# Designing an antibody Fv against a Mesorhizobium DUF6894 protein

The target was a DUF6894 domain-containing protein from Mesorhizobium: MARFFFDLTDNGTSFPDTEGTDLPSLEAAEDEAARALLEIARDNMPDGAYRQVVLHVHDGTSAPVFVVKVTFELMRNGSLPARSV

The starting Fv, with heavy (HC) and light (LC) chains each numbered sequentially: VH: EVQLVESGGGLVQPGGSLRLSCAASGFTIKYHYMNWVRQAPGKGLEWVGEIQNINDGSTTHYAESVKGRFTISRDDSKNSLYLQMNSLKTEDTAVYYCARLPGGPYESALHGRRPGPWGQGTTVTVSS VL: DIVMTQTPLSLSVTPGQPASISCKSSQSVVYKGGRTYLNWVLQKPGQSPQRLIYEASNRSSGVPDRFSGSGSGTDFTLKISRVEAEDVGVYYCMQTFSGPTFGQGTKLEIK

Predicted starting complex, target first:
Amino acid sequence: MARFFFDLTDNGTSFPDTEGTDLPSLEAAEDEAARALLEIARDNMPDGAYRQVVLHVHDGTSAPVFVVKVTFELMRNGSLPARSV
Amino acid sequence: EVQLVESGGGLVQPGGSLRLSCAASGFTIKYHYMNWVRQAPGKGLEWVGEIQNINDGSTTHYAESVKGRFTISRDDSKNSLYLQMNSLKTEDTAVYYCARLPGGPYESALHGRRPGPWGQGTTVTVSS
Amino acid sequence: DIVMTQTPLSLSVTPGQPASISCKSSQSVVYKGGRTYLNWVLQKPGQSPQRLIYEASNRSSGVPDRFSGSGSGTDFTLKISRVEAEDVGVYYCMQTFSGPTFGQGTKLEIK
């Protein structure tokens, strides 16, 4: 068992995890982070033309162990890159 | 260790006022939805109201039975939750719990895995 | 307000036998992404409430595997596969979709 902290940012809005969660392994923490991130994105997207949700997972030290992110971007014809063709 | 401790209960006459306090430890209260829940003698649990986390604007909501009479507030410097109860009625007689309950998609996704906490409760008796 | 209706309101169970509690909500407690805002809470005699089940079917940490939750939409069930003496208390379903509300409670007793 190790304790992992799941700090969330949503378009720059911070939701720090000051409590942490005990999980049996790094793989369990990765699976939990991926599941939670996708649920948050599904519940709150699409909201506007751009949304980025990020989980910064750490073990209580200053450095993250891993990061998981989802980015939604609606690109309309007038905003598409000129060189994409 | 995550913990909530209520205080401030007592005996009060109808029409009176009372302020309950809830001290939190082991987590930072302003990042969570916090709730008051009450239980009248021999009865079930009844939600009283909530205060949302700071990122959702610390917005308050109340059960219809207490709306306009009760006010929830939070003091982030003391990591504490409060319930101001005015115009008390005999029907408000109950044990009052503070509790961290899941709320909103963001909090539910991460904090739904975590039990409670619930406080041990403080008793309010409204009687002539 | 979402009204939560529990049945039965009282159960008397022989130790080792199963128990089942139903909870119906007056409207769906499932969010657009499929997340179910349904919890089961136990209040043992003389104690504060404690959460058993979150998101309809997930056991909270430390909850024995004889407890299981199921259901979706408006219809939910808590099952105890083999009731033990320590399981006595009052069981509440609670929705947290829109301003938390509780069922009436189901008192579980050993006979």
């Amino acid at each position: 068992m190790a304790r992992f902290f799941f700090d969330l940012t949503d378009n720059g809005t911070s939701f720090p995890d000051t409590e942490g969660t005990d999980l049996p392994s790094l793989e369990a923490a990765e699976d939990e982070a991926a599941r939670a991130l996708l649920e948050i994105a599904r519940d709150n997207m699409p909201d506007g033309a751009y949304r980025q949700v990020v989980l910064h997972v750490h073990d209580g030290t200053s450095a993250p162990v891993f990061v998981v992110k989802v980015t939604f971007e609606l690109m309309r014809n007038g905003s598409l890159p000129a060189r994409s063709v | 260790e995550v913990q909530l401790v209520e205080s401030g209960g007592g005996l009060v006459q109808p029409g009176g006022s009372l302020r309950l306090s809830c001290a939190a430890s082991g987590f930072t209260i302003k990042y969570h939805y916090m709730n008051w829940v009450r239980q009248a003698p021999g009865k079930g649990l009844e939600w009283v109201g909530e205060i949302q986390n700071i990122n959702d604007g610390s917005t308050t909501h109340y059960a219809e039975s207490v709306k306009g009479r009760f006010t929830i507030s939070r003091d982030d410097s003391k990591n504490s939750l409060y319930l101001q109860m005015n115009s008390l009625k005999t029907e408000d007689t109950a044990v009052y719990y503070c509790a961290r309950l899941p709320g909103g998609p963001y909090e539910s996704a991460l904090h739904g895995r975590r039990p409670g906490p619930w406080g041990q409760g403080t008793t309010v008796t409204v009687s002539s | 307000d979402i009204v939560m209706t529990q049945t039965p309101l009282s159960l008397s169970v022989t130790p080792g036998q199963p128990a089942s509690i139903s909870c119906k909500s007056s409207q769906s407690v499932v969010y657009k992404g499929g997340r179910t805002y349904l919890n089961w809470v136990l209040q043992k005699p003389g104690q504060s409430p404690q959460r058993l089940i979150y998101e309809a079917s997930n056991r909270s940490s430390g909850v024995p595997d004889r407890f299981s939750g199921s259901g979706s939409g408006t219809d939910f069930t808590l099952k105890i596969s083999r009731v033990e003496a320590e399981d006595v208390g009052v069981y509440y379903c609670m929705q947290t979709f829109s301003g938390p509300t509780f069922g009436q409670g189901t008192k579980l007793e050993i006979k």

All structures and binding outcomes here were computed predictions, not measurements.

Candidate 1. HC P105N/LC Y31S left predicted binding essentially unchanged, so the starting design stayed. HC Asn105 lost proline's packing against target Asp43 and Asn44, while LC Ser31 replaced tyrosine's packing on Asp43 with a hydrogen bond, perhaps offsetting the loss.

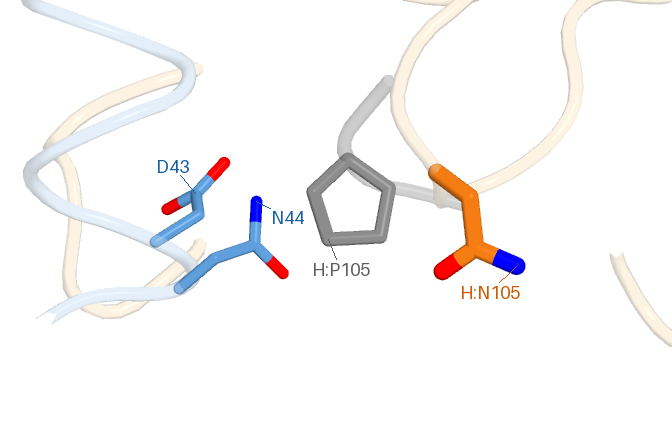
HC P105N, with the old side chain gray, the new one orange, and target Asp43 and Asn44 blue. Dashes in these pictures mark polar contacts in a single prediction; the text follows the consensus of the predictions, so the two can differ.

Candidate 2. LC G34R/P100A improved predicted binding and became the best design so far. LC Gly34 had only grazed target Arg42, whereas arginine lay against target Asp43 and hydrogen-bonded to its backbone. LC position 100 made no stable contact before or after, so the arginine was the likelier contributor, though it was not tested alone.

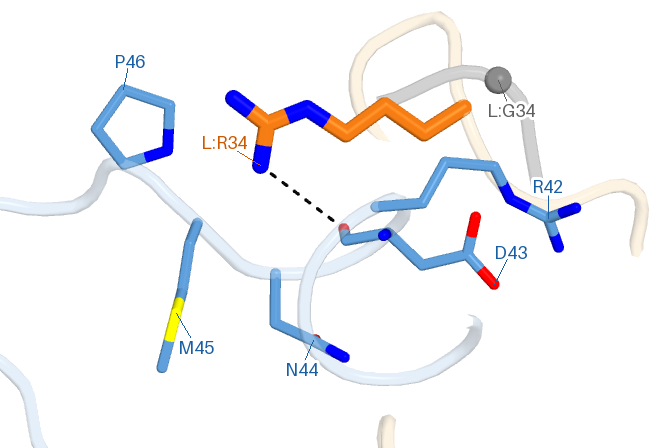
LC G34R near target Arg42 through Pro46, with the old binder overlaid on the new pose.

Candidate 3. HC F27S/N55L/Y106W ranked far worse and was discarded. No reliable binding arrangement emerged, leaving the cause uncertain. HC Asn55 had hydrogen-bonded to the target's Ser14 backbone, and HC Tyr106 to target Asp10 and Arg51. Leucine has no polar side chain, and tryptophan may have been too bulky.

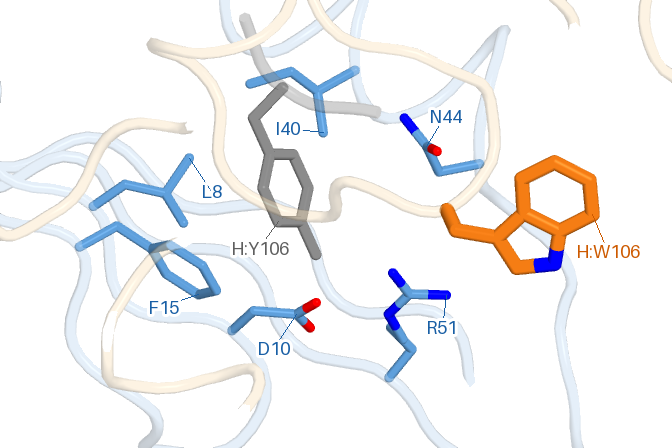
HC Y106W overlaid on the earlier pose, near target Leu8, Asp10, Phe15 and Arg51.

Candidate 4. With HC F27L/LC R34Q, predicted binding was reduced. HC Leu27 gained packing against target Glu19, while LC Gln34 contacted target Arg42 instead of Asp43. Losing a positive charge beside that aspartate may have outweighed the gain.

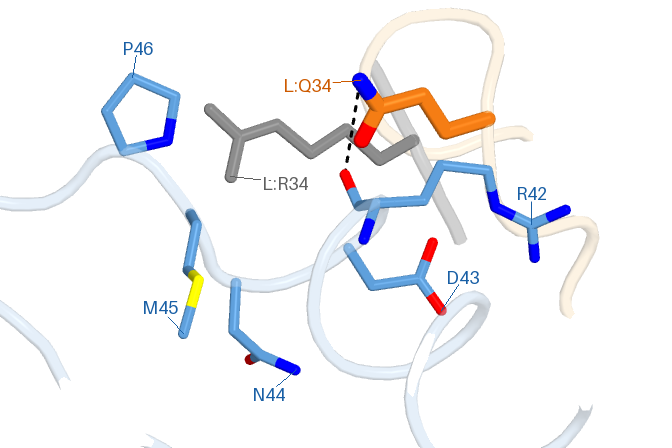
LC R34Q beside target Arg42 through Pro46.

Candidate 5. HC T28D/P105I with LC R34G ranked about level with the best design so far and was not kept. The LC Arg34 contacts vanished, and HC Asp28 lost a hydrogen bond to target Thr18. However, HC Ile105 packed against target Ile40, Asp43 and Asn44, and this added contact plausibly compensated.

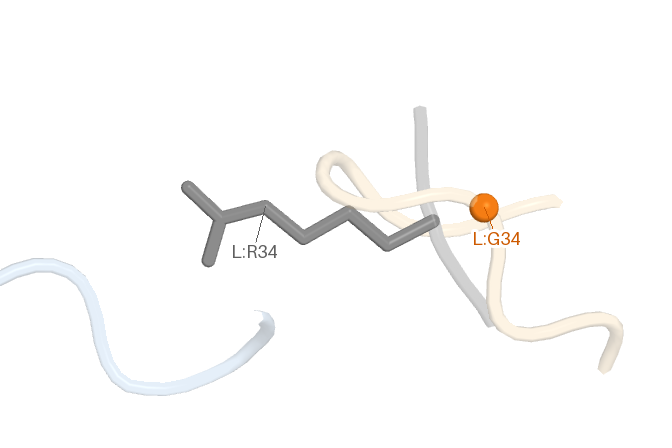
LC R34G, with the old binder overlaid on the new pose and no target residue close enough to draw.

Candidate 6. HC Y106F/R114P with LC E55D was predicted to bind more weakly. Lacking a hydroxyl, HC Phe106 lost the hydrogen bonds to target Asp10 and Arg51, and HC Pro114 gave up salt bridges to target Asp17 and Glu19. LC Asp55 avoided a like-charge approach to target Asp43, apparently too small a relief.

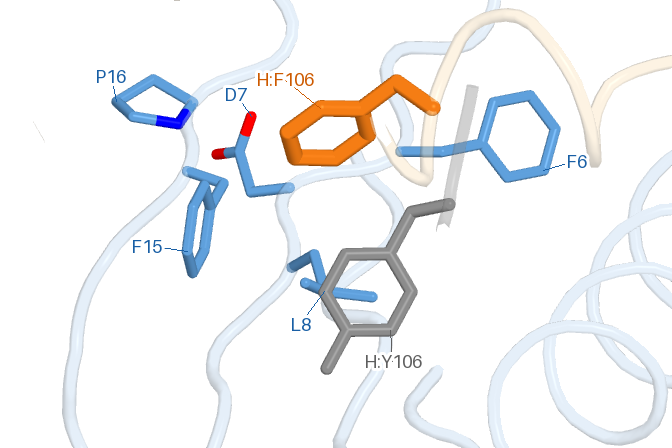
HC Y106F near target Leu8 and Phe15, with the old binder overlaid on the new pose.

Candidate 7. HC G26N/R114T with LC R34E ranked far worse. The Fv could not be placed with confidence. Both arginines had faced acidic target residues, so removing one and reversing the other's charge probably spoiled the electrostatic match.

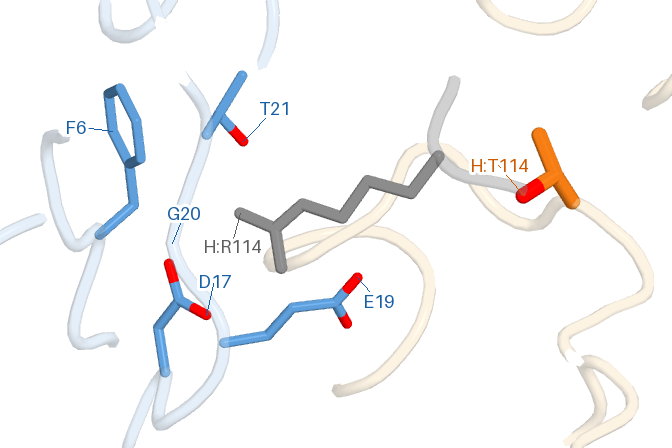
HC R114T overlaid on the earlier pose, near target Asp17, Glu19 and Thr21.

Candidate 8. HC Y31F/R113S reduced predicted binding. HC Phe31 still rested on target Pro16 but no longer on Thr18, and short, neutral HC Ser113 lost the salt bridge to target Glu32. Either loss could have been responsible.

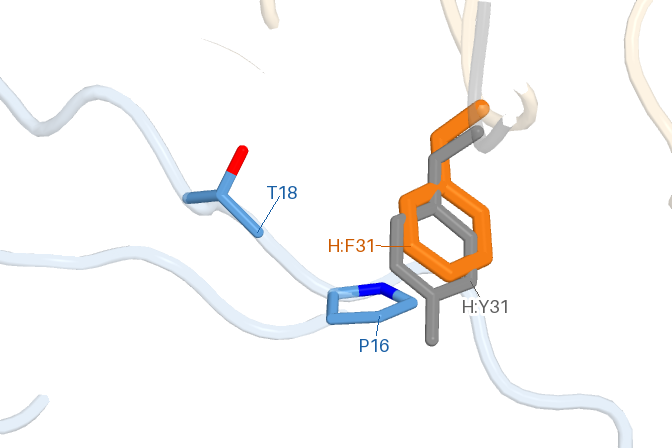
HC Y31F beside target Pro16 and Thr18.

Candidate 9. HC Q52G/L110F/G116D ranked better, and all three mutations were carried forward. HC Leu110 had touched target Leu8 and Ile40, whereas phenylalanine reached target Phe6, Ala36 and Leu55, suggesting that the ring filled this hydrophobic patch better. HC Arg113 also gained packing on target Thr21 and Glu32. HC positions 52 and 116 made no lasting contact but may have helped indirectly.

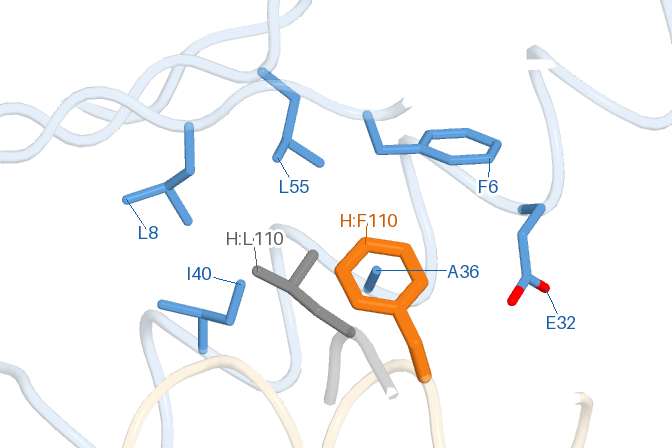
HC L110F among target Phe6, Leu8, Ala36, Ile40 and Leu55.

Candidate 10. HC R100Y/Y106F with LC R34D greatly reduced predicted binding, and no trustworthy complex was obtained. The mutations removed a salt-bridge partner of target Glu19 and the HC Tyr106 hydroxyl, and put an acid where LC Arg34 had met target Asp43. Their separate costs could not be resolved.

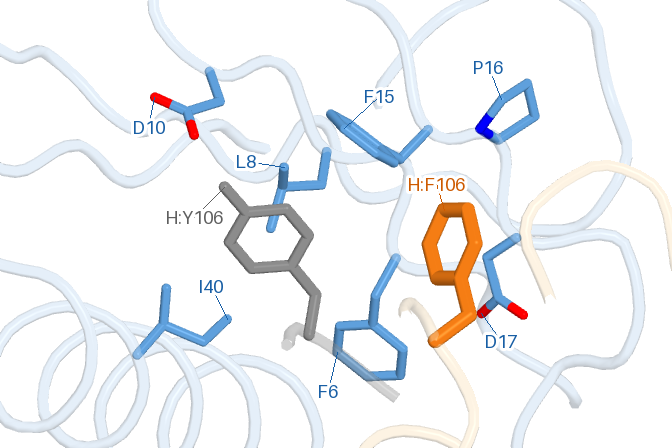
HC Y106F overlaid on the earlier pose, near target Leu8, Asp10, Phe15 and Ile40.

Candidate 11. HC R100H/R113K with LC E55R was predicted to bind much more weakly. LC Arg55 formed new salt bridges to target Glu39 and Asp43, but HC His100 lost the bridge to target Glu19. HC Lys113 stayed paired with target Glu32 while losing arginine's packing on Thr21, Leu23 and Glu32. The new charge pairs apparently could not replace those contacts.

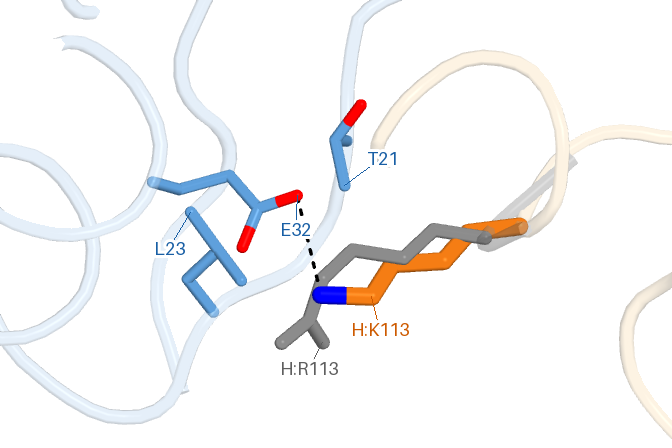
HC R113K beside target Thr21, Leu23 and Glu32.

Candidate 12. HC N55D/R100K with LC R34N ranked far worse. HC Lys100 preserved the bridge to target Glu19, but HC Asp55 lost the hydrogen bond to the target's Ser14 backbone. The shorter LC Asn34 likewise lost those to the backbone of target Arg42, Asp43 and Met45. This suggested that backbone contacts mattered, although lysine may also have been an imperfect substitute.

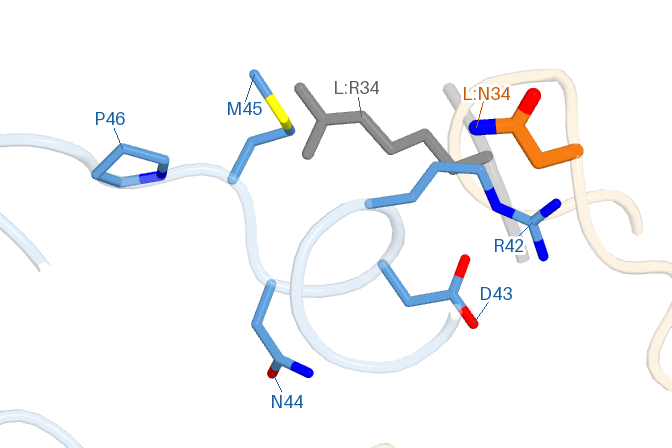
LC R34N beside target Arg42 through Pro46.

Candidate 13. For HC Y31R/R100G/P105A, predicted binding was reduced. HC Arg31 engaged target Phe15 instead of Pro16 and Thr18, and HC Ala105 touched target Ile40 and Asp43 instead of Asn44. HC Gly100 lost the bridge to target Glu19, a likely cost, and hydrogen bonds to target Ser14, Thr18 and Arg51 also disappeared.

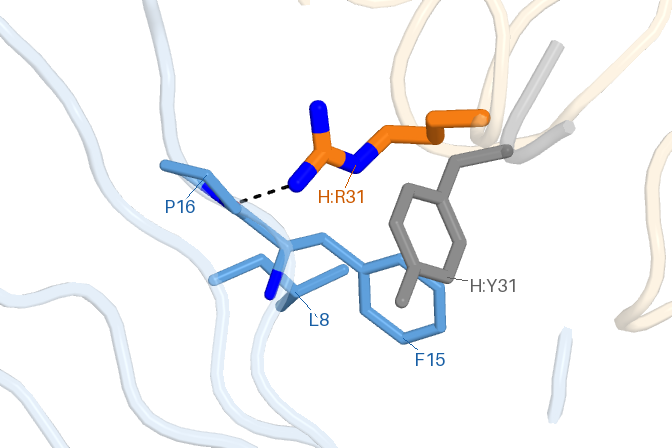
HC Y31R near target Phe15 and Pro16, with the old binder overlaid on the new pose.

Candidate 14. HC F27Y/F110M with LC R35L ranked worse. HC Tyr27 gained packing on target Glu19, and LC Leu35 still touched target Asp43, though without a complementary charge. HC Met110 retained target Phe6 but lost Ala36 and Leu55, so a flexible chain seemed to fill that patch less well than a ring.

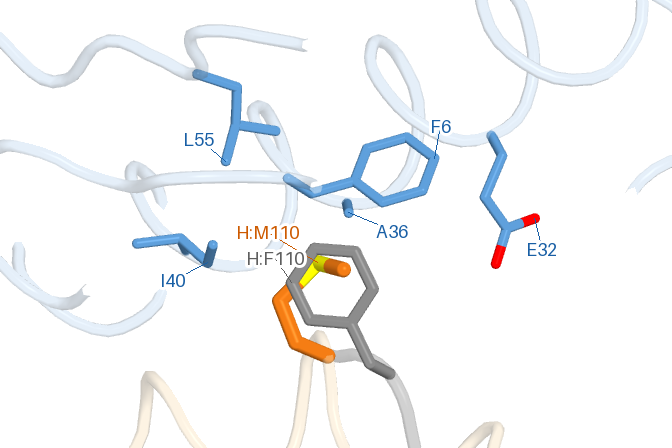
HC F110M among target Phe6, Ala36 and Leu55.

Candidate 15. HC H32Y/G104S with LC S60D was predicted to bind more tightly and became the best design so far. HC Tyr32 only brushed target Asp17 and Glu19, and the other two made no stable contact, so direct contacts did not explain the gain. Elsewhere, HC Pro105 reached target Ile40, and HC Tyr106 exchanged its hydrogen bond to target Asp10 for one to the Phe6 backbone, hinting at a loop adjustment.

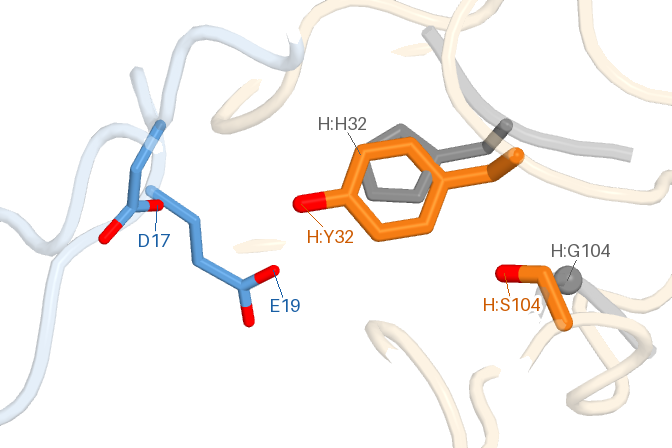
HC H32Y/G104S with target Asp17 and Glu19.

Candidate 16. HC Y32F/F110Y with LC Y31W sharply reduced predicted binding, and the Fv shifted on the target. HC Tyr110 added a hydrogen bond to target Glu32, but HC Phe32 made no lasting contact, and LC Trp31 lost tyrosine's packing on target Asp43. The added bulk may have displaced the binder.

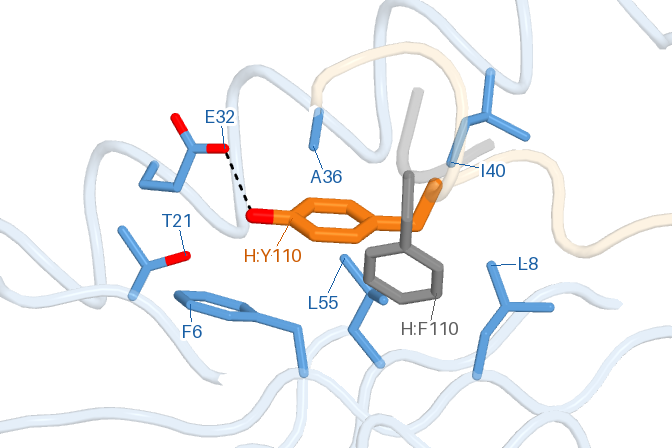
HC F110Y near target Phe6, Glu32 and Ala36, with the old binder overlaid on the new pose.

Candidate 15 was the best overall and ranked far better than the start. It carried HC H32Y/Q52G/G104S/L110F/G116D and LC G34R/S60D/P100A: VH: EVQLVESGGGLVQPGGSLRLSCAASGFTIKYYYMNWVRQAPGKGLEWVGEIGNINDGSTTHYAESVKGRFTISRDDSKNSLYLQMNSLKTEDTAVYYCARLPGSPYESAFHGRRPDPWGQGTTVTVSS VL: DIVMTQTPLSLSVTPGQPASISCKSSQSVVYKGRRTYLNWVLQKPGQSPQRLIYEASNRDSGVPDRFSGSGSGTDFTLKISRVEAEDVGVYYCMQTFSGATFGQGTKLEIK

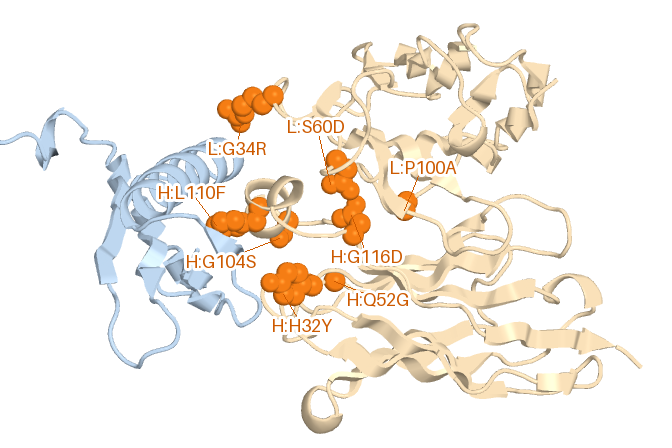
The final complex, with the target pale blue, the binder pale orange and the mutated side chains as orange spheres.

The predictions favored a hydrophobic CDR-H3 center flanked by positive charge, although mutations always came in groups, so each position's role was inferred. At the center, HC Phe110 covered target Phe6 and Ala36, while HC Tyr106 combined packing on target Leu8 and Ile40 with hydrogen bonding. Around them, HC Arg100, Arg113 and Arg114 paired with the target's acidic Asp17, Glu19 and Glu32.

At the edges, the favored design used HC Asn55 and a long LC Arg34 to hydrogen-bond to the target's backbone, and LC Arg35 to pair with target Glu39 and Asp43. HC Tyr31 and LC Tyr31 rested on target Pro16 and Asp43, respectively. The predictions disfavored combinations that replaced those CDR-H3 arginines, even with lysine, changed HC Asn55, Tyr106 or Phe110, or put an acid or amide at LC position 34.